Engineer: The target is an ArnR1-like winged helix-turn-helix domain-containing protein from unclassified Theionarchaea.

Target sequence: MVTEDDFFQVLGAKDTMKILEYLNQHGGGFYTDLTEVTNTFTVNMRLRELLLFNLIQDHELENGEKWYSLTEKGQQIVELMKDLVKLVGRCSNG

Starting minibinder: SESRLARERLEAIRELFGVSEEEGKKILASILKGAGVSDEAIRRVLKEYLNMDEEDVDTIMRYVNQ

This is the structural model for those sequences.
Amino acid sequence: MVTEDDFFQVLGAKDTMKILEYLNQHGGGFYTDLTEVTNTFTVNMRLRELLLFNLIQDHELENGEKWYSLTEKGQQIVELMKDLVKLVGRCSNG
Amino acid sequence: SESRLARERLEAIRELFGVSEEEGKKILASILKGAGVSDEAIRRVLKEYLNMDEEDVDTIMRYVNQ
């Protein structure tokens, strides 16, 4: 069972936005690309959670590698994050 | 204005997740936290742009930092 608290915890986790932003910038990524953004332990946990919440999707290639990309919902979250960070810059520019 | 932009983003969050205003504020703060924004800057957004009093801001920041 997934609660609102579990979802908020994932969004606030240090590397969640790094992974989402990477996928947005590059139009997707392989597992090994993501392990360079953070570490293997974190990537394994975050990918499971992000798939569960439908923020990313996967596609398995012929060679067995998985390609991860943002869903529409995941794209909207990245855009919200970018807009909110810009807003913070205006606030703290003193 | 920055206050209008902040409210627009809050409403976008609420529509995307189908949540109350209070839950939307938690999500907004969580997104900023996950993006690496300092707690002080998050507090200013909540207080200055979303017109929250200090007590309500403290509640959200405790939630985000647990």

Analyst: None of these binders has been made or tested; every structure and outcome is computed.

Engineer: The first mutant is p.Glu2Leu + p.Phe17Arg. In the binder's first helix, Glu2 touches target Leu87 and Arg90, and Phe17 touches target Phe7, Lys73 and Ile77. Is the target predicted to be bound less tightly?

Analyst: Yes, far less, with no reliable pose. Arginine probably suits that largely hydrophobic patch poorly, especially beside a lysine, though the two replacements aren't separated here.

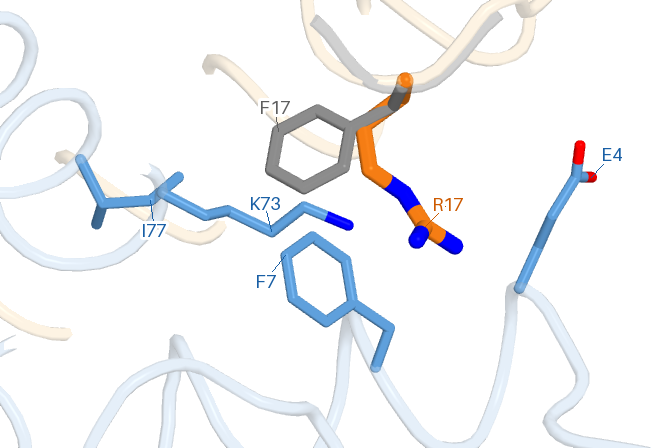
Binder p.Phe17Arg, with the old side chain gray, the new one orange, and target Glu4, Phe7, Lys73 and Ile77 blue. Each close-up shows one of several predicted models, with close polar atoms joined by dashes; some don't hold up in repeat predictions, and the text doesn't count them.

Engineer: Is p.Leu28Ser + p.Gln66His worth pursuing? Leu28, in helix 2, rests on target Leu84, while terminal Gln66 grazes target Gln9.

Analyst: No, predicted binding is much worse, and the placement is uncertain. Trading a hydrophobic contact for a small polar serine seems the likelier cause.

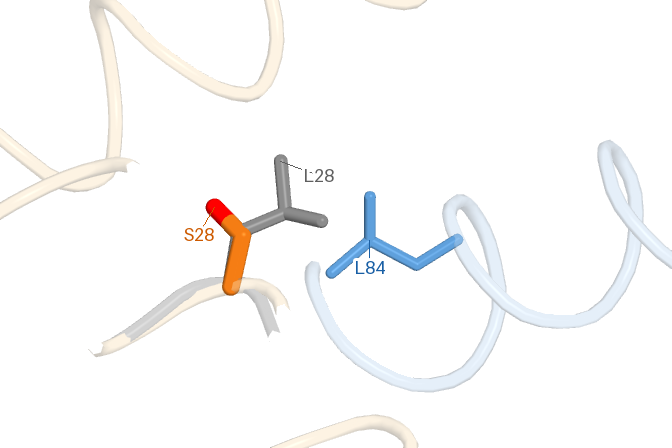
Binder p.Leu28Ser beside target Leu84.

Engineer: What would you anticipate from p.Arg9Leu + p.Gly34Gln? Arg9 lies against target Leu80 and Leu84 and salt-bridges Asp83. Gly34, in helix 2, skims target Leu11 through Lys14 and Met17.

Analyst: A predicted decline. Gln34 hydrogen-bonds to the target's Ala13 backbone and touches Lys14 and Met17, but Leu9 retains only Leu80. The reduced coverage may outweigh the gain, so the starting design stays.

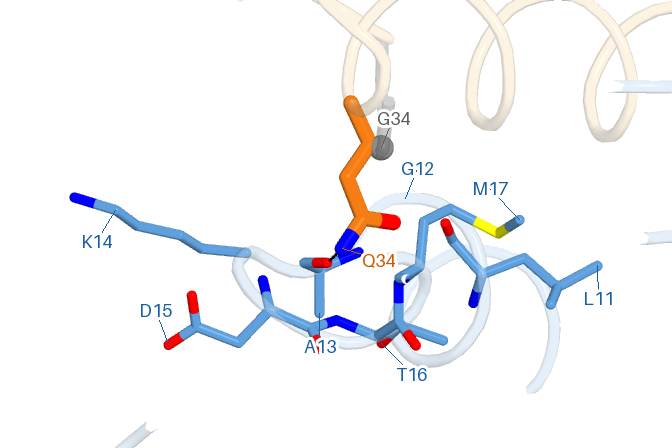
Binder p.Gly34Gln with target Leu11 through Met17.

Engineer: Glu2 meets target Leu87 and Arg90, and the binder's loop residue Val37 meets target Val88. Does p.Glu2Asp + p.Val37Leu loosen binding?

Analyst: Yes, in the model. The shorter Asp2 no longer reaches Arg90. Leu37 keeps Val88, but binder Ile31 loses target Leu84 and binder Leu32 loses Val88, suggesting that helix 2 sits less snugly.

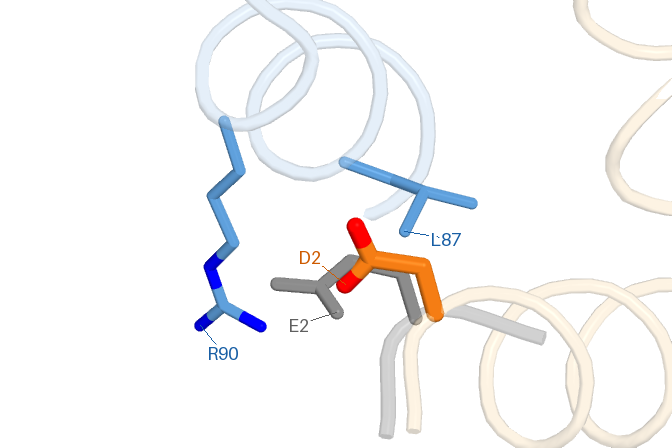
Binder p.Glu2Asp near target Leu87 and Arg90.

Engineer: Is p.Glu23Ser + p.Leu32Met worth taking further? In helix 2, Glu23 touches target Phe8 and lies near Glu4, while Leu32 touches target Leu84 and Val88.

Analyst: Yes, it is predicted to bind better and becomes the working design. Ser23 keeps Phe8 and hydrogen-bonds to Glu4; Met32 keeps only Leu84. Relieving the repulsion between two glutamates plausibly helps, though neither replacement appears alone.

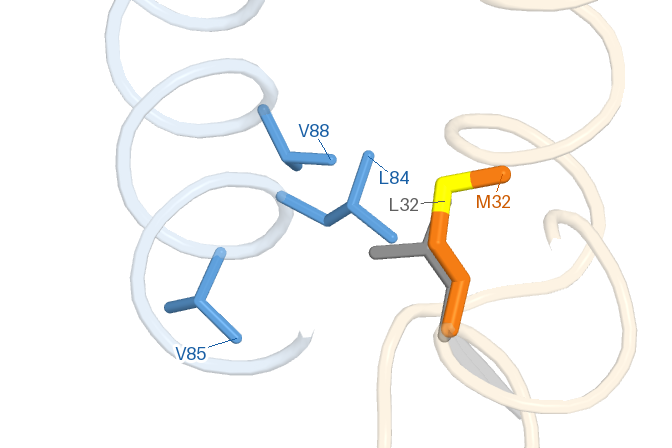
Binder p.Leu32Met with target Leu84, Val85 and Val88.

Engineer: What would you expect from p.Ile31Tyr + p.Gly34Ser? Ile31 nestles among target Met17, Met81 and Leu84, and Gly34 now shares a backbone hydrogen bond with target Gly12.

Analyst: A steep predicted decline, with no dependable pose. Tyrosine may be too bulky for that pocket, and even serine could crowd the close approach of the backbones.

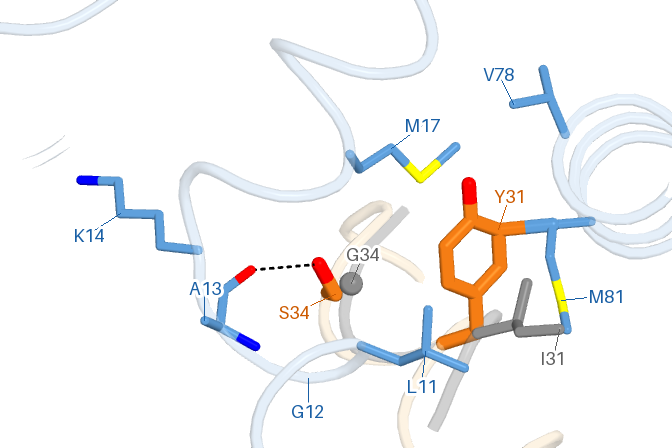
Binder p.Ile31Tyr + p.Gly34Ser near target Gly12, Met17 and Met81.

Engineer: Arg9 still pairs with target Asp83 and touches Leu80 and Leu84. Tyr63, in helix 4, hydrogen-bonds to target Asp5 and leans on Phe8. Will p.Arg9Asp + p.Tyr63Lys weaken binding?

Analyst: No, modelled binding tightens, and both are carried forward. Lys63 forms a salt bridge with Asp5, and binder Ile27 picks up target Phe7. Asp9 keeps both leucines but puts a like charge beside Asp83, so the gain may come despite it.

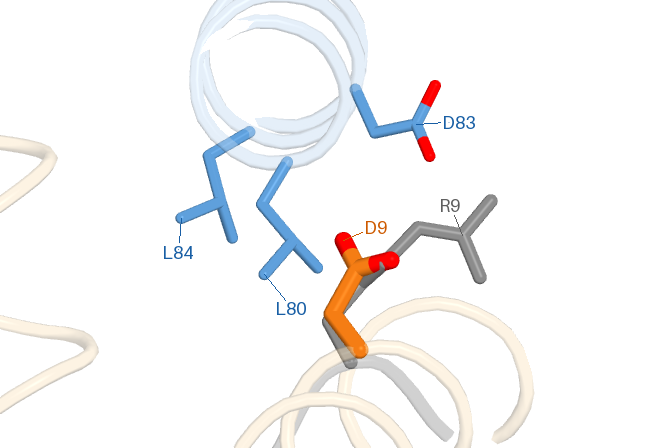
Binder p.Arg9Asp with target Leu80, Asp83 and Leu84.

Engineer: Is p.Asp9Ala + p.Leu28Ile + p.Met32Ala + p.Lys63Tyr worth pursuing? The first three positions all touch target Leu84, Asp9 also touches Leu80, and Lys63 pairs with target Asp5.

Analyst: No, computed binding is far worse. Ile28 keeps Leu84, and Tyr63 hydrogen-bonds to Asp5 and regains Phe8. However, Ala9 hardly reaches the leucines and Ala32 has no lasting contact. Stripping the cover from Leu84 is a likely cause.

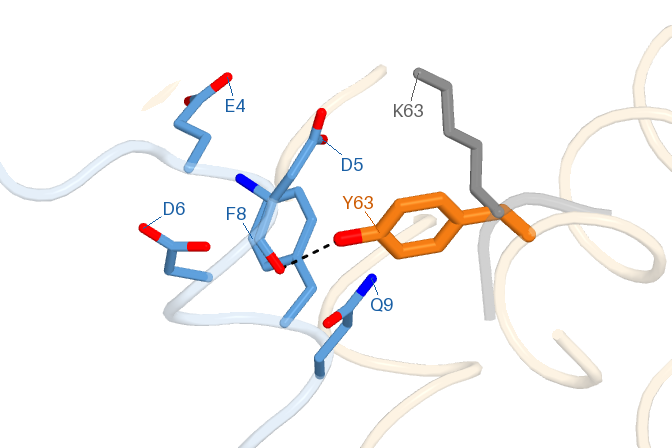
Binder p.Lys63Tyr near target Asp5, Phe8 and Gln9.

Engineer: What outcome would p.Ile13His + p.Val45Glu bring? Ile13 sits on target Leu80, and Val45, in helix 3, brushes target Leu87, Val88 and Cys91.

Analyst: A large predicted drop, without a trustworthy pose. Both put polar groups against hydrophobic surface, and burying glutamate's charge could be especially costly.

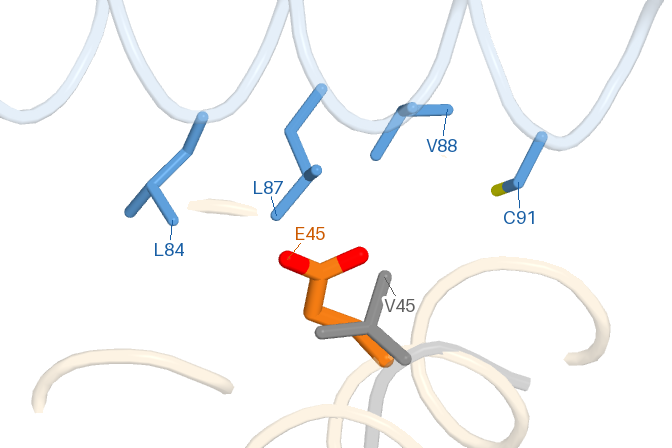
Binder p.Val45Glu, laid onto the earlier design's pose, with target Leu84, Leu87, Val88 and Cys91.

Engineer: Ala6, in helix 1, just reaches target Leu87, and Ala35, in helix 2, touches target Met81. Is the target held less tightly after p.Ala6Gly + p.Ala35Thr?

Analyst: Yes, much less by prediction. Gly6 still grazes Leu87, Thr35 adds target Val85, and helix 3 gains contacts, though binder Glu2 loses Leu87. That hardly explains the drop. Both replacements favor helices less than alanine does, which might matter.

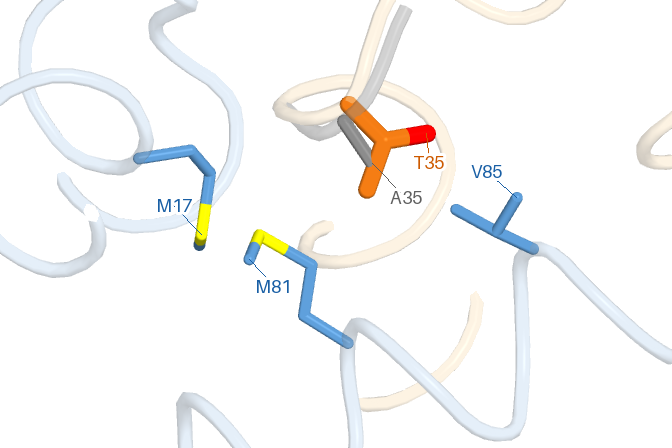
Binder p.Ala35Thr with target Met17, Met81 and Val85.

Engineer: Does p.Glu2Lys + p.Tyr49Trp merit pursuit? Glu2 lies against target Leu87 and Arg90, and Tyr49, in helix 3, against target Cys91.

Analyst: No, it is expected to bind far worse. Trp49 adds Leu87, but Lys2 disengages, perhaps repelled by Arg90. The backbone bond from binder Gly34 to target Gly12 also disappears, hinting at a wider shift.

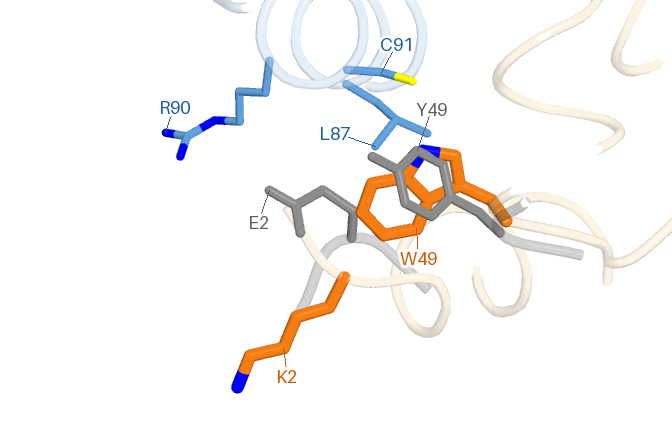
Binder p.Glu2Lys + p.Tyr49Trp with target Leu87, Arg90 and Cys91.

Engineer: What do you anticipate from p.Ala12Arg + p.Ile27Ala + p.Thr59Ser + p.Lys63Phe? Ala12 grazes target Leu80, Ile27 touches target Phe7 and Phe8, Thr59 has no stable contact, and Lys63 pairs with target Asp5.

Analyst: A predicted improvement, and all four join the working design. Arg12 forms salt bridges with target Glu79 and Asp83 while lying on Leu80. Phe63 covers target Asp5, Phe8 and Gln9, with a backbone hydrogen bond to Gln9, and binder Lys26 takes over the Asp5 salt bridge. Ala27 keeps only Phe8, and Ser59 remains unengaged. Better charge pairing and aromatic packing probably contribute, but the credit can't be divided.

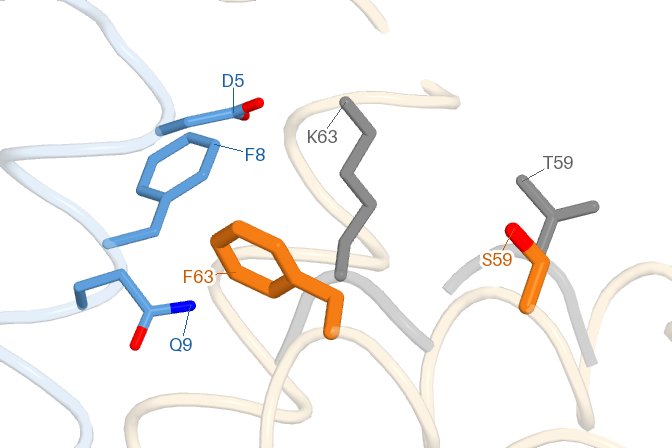
Binder p.Thr59Ser + p.Lys63Phe with target Asp5, Phe8 and Gln9.

Engineer: Ile13 contacts target Leu80, while binder Arg14 has no steady partner. Will p.Ile13Thr + p.Arg14Gln reduce affinity?

Analyst: No, predicted affinity is about equal, so the working design stands. Thr13 still meets Leu80, perhaps because it is branched like isoleucine, and Gln14 stays uninvolved.

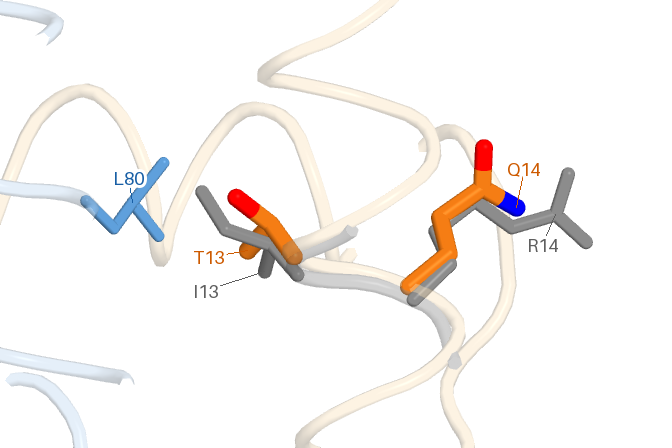
Binder p.Ile13Thr + p.Arg14Gln with target Leu80.

Engineer: Is p.Val19His + p.Ser30Leu worth pursuing? Val19, in a loop, touches target Glu4. Ser30, in helix 2, rests on target Phe8 and hydrogen-bonds to its backbone.

Analyst: No, modelled binding is much weaker, and no pose is convincing. Leucine's side chain cannot make that hydrogen bond and may not fit, although His19 could share the blame.

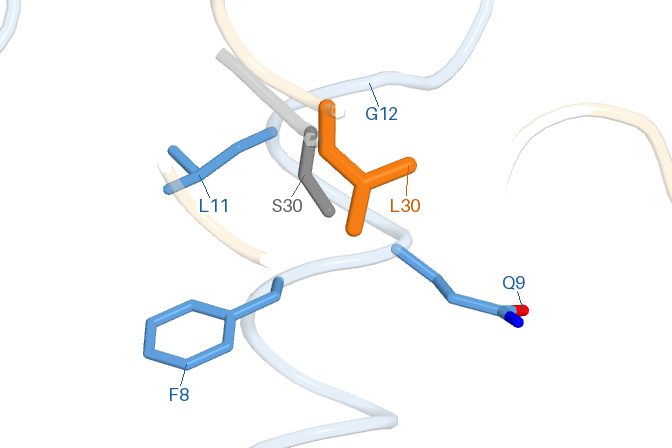
Binder p.Ser30Leu with target Phe8, Gln9, Leu11 and Gly12.

Engineer: What should follow from p.Leu5Glu + p.Ser23Ala? Leu5, in helix 1, touches target Leu87; Ser23 hydrogen-bonds to target Glu4 and touches Phe8.

Analyst: Essentially no predicted change, and neither is kept. Glu5 trades Leu87 for a salt bridge with target Arg90, while Ala23 retains only Phe8. Either the changes offset each other, or serine's hydrogen bond matters less than being uncharged beside Glu4.

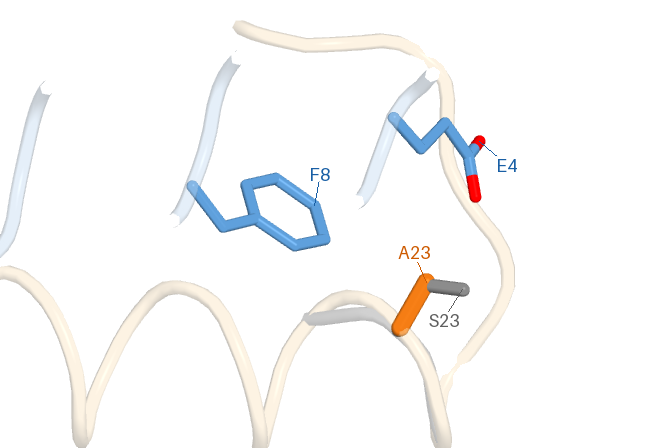
Binder p.Ser23Ala with target Glu4 and Phe8.

Engineer: Asp9 touches target Leu84 and sits near Asp83. Phe17 lies against target Phe7, Leu11 and Ile77. Is binding weaker after p.Asp9Ile + p.Phe17Leu?

Analyst: No, it is predicted to be stronger, and this becomes the working design. Ile9 lies against Asp83 and Leu84 without the charge conflict. Leu17 keeps only Phe7, but binder Leu16 gains target Ile77 and binder Val45 gains target Leu87. Removing the repulsion probably helps. Unlike in the earlier Leu9 mutant, Leu84 stays covered and Arg12 is there to pair with Asp83.

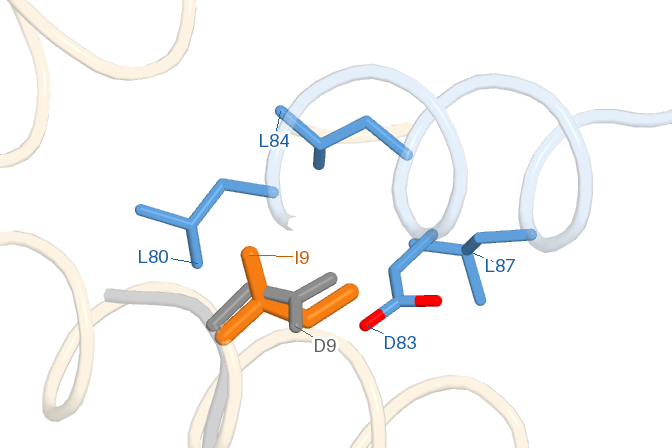
Binder p.Asp9Ile with target Leu80, Asp83, Leu84 and Leu87.

Engineer: Is p.Leu28Lys + p.Ser30Glu worth following up? Leu28 still rests on target Leu84, and Ser30 still bonds to the target's Phe8 backbone.

Analyst: No, computed binding falls sharply, leaving no credible pose. Both bring long, charged side chains into places that seem to favor a hydrophobe and a small hydrogen-bond donor, respectively. Each position has now changed in other paired mutants with similar results, but never alone.

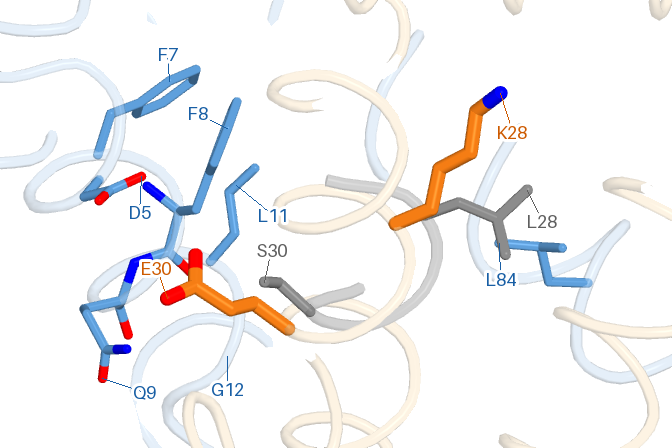
Binder p.Leu28Lys + p.Ser30Glu, laid onto the earlier design's pose, near target Phe8, Leu11 and Leu84.

Engineer: What would you expect of p.Leu16Gln + p.Lys33Leu? Leu16, in helix 1, touches target Lys73, Gln76 and Ile77; Lys33, in helix 2, skims target Gly12 and Lys14.

Analyst: Little predicted difference, so neither is adopted. Gln16 retains just Gln76, Leu33 remains marginal, and binder Ile31 gains target Leu80. These look like tolerant positions at the rim.

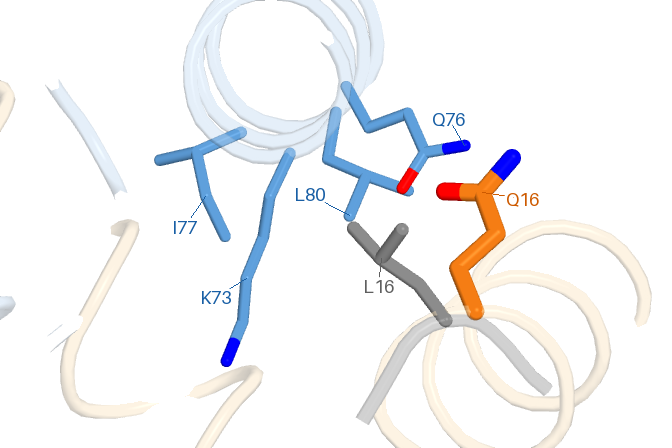
Binder p.Leu16Gln with target Lys73, Gln76, Ile77 and Leu80.

Engineer: Glu2 now touches only target Leu87, and Val37 touches target Val88. Will the target be bound less tightly after p.Glu2Leu + p.Val37Leu?

Analyst: No, about equally in the prediction, and the working design stays. Leu2 adds target Arg90 and Cys91, and Leu37 adds Val85, while binder Tyr49 loses Leu87. This suggests that their earlier partners, Arg17 and Asp2, drove those declines, although the surrounding design has changed since.

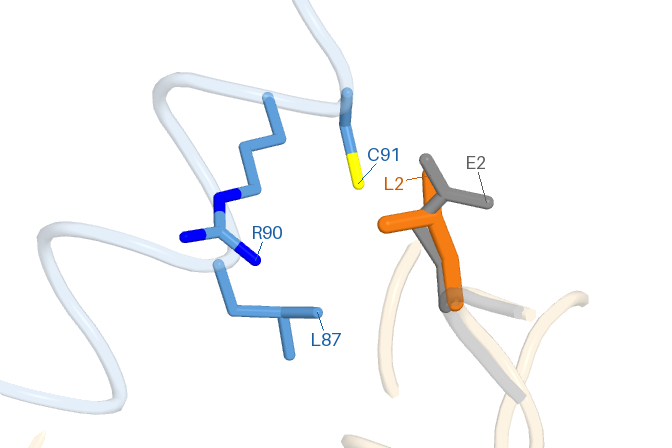
Binder p.Glu2Leu with target Leu87, Arg90 and Cys91.

Engineer: Which design comes out best overall?

Analyst: The one carrying p.Arg9Ile + p.Ala12Arg + p.Phe17Leu + p.Glu23Ser + p.Ile27Ala + p.Leu32Met + p.Thr59Ser + p.Tyr63Phe relative to the start. Its predicted binding is far better, and its interface is confidently modelled.

Final sequence: SESRLAREILERIRELLGVSEESGKKALASIMKGAGVSDEAIRRVLKEYLNMDEEDVDSIMRFVNQ

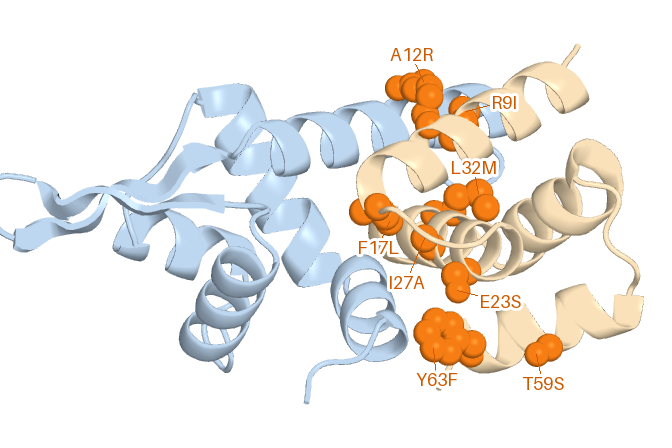
The whole final complex, with the target pale blue, the binder pale orange, and side chains that differ from the start as orange spheres.

Engineer: What does this target want from a binder?

Analyst: The predictions favor hydrophobic cover along the target helix bearing Leu80, Met81, Leu84, Leu87 and Val88. Binder Ile9, Leu28, Ile31 and Met32 surround Leu84, with Ile13, Ala35, Val37 and Val45 covering its neighbors. At the other patch, binder Leu17 meets target Phe7, and Ala27 and Phe63 meet Phe8. Small residues appear best at binder positions 30 and 34, where serine and glycine hydrogen-bond to the target's backbone.

Around that core, the models favor positive partners for target acids, namely Arg12 for Asp83 and Lys26 for Asp5, and a small neutral residue at binder position 23 beside target Glu4.

They disfavor charges at binder positions 17, 28 and 45, bulk at 30, 31 and 34, lysine at 2, glycine at 6 paired with threonine at 35, and thinning the cover over target Leu84. Since replacements always come in groups, each of these preferences remains an inference.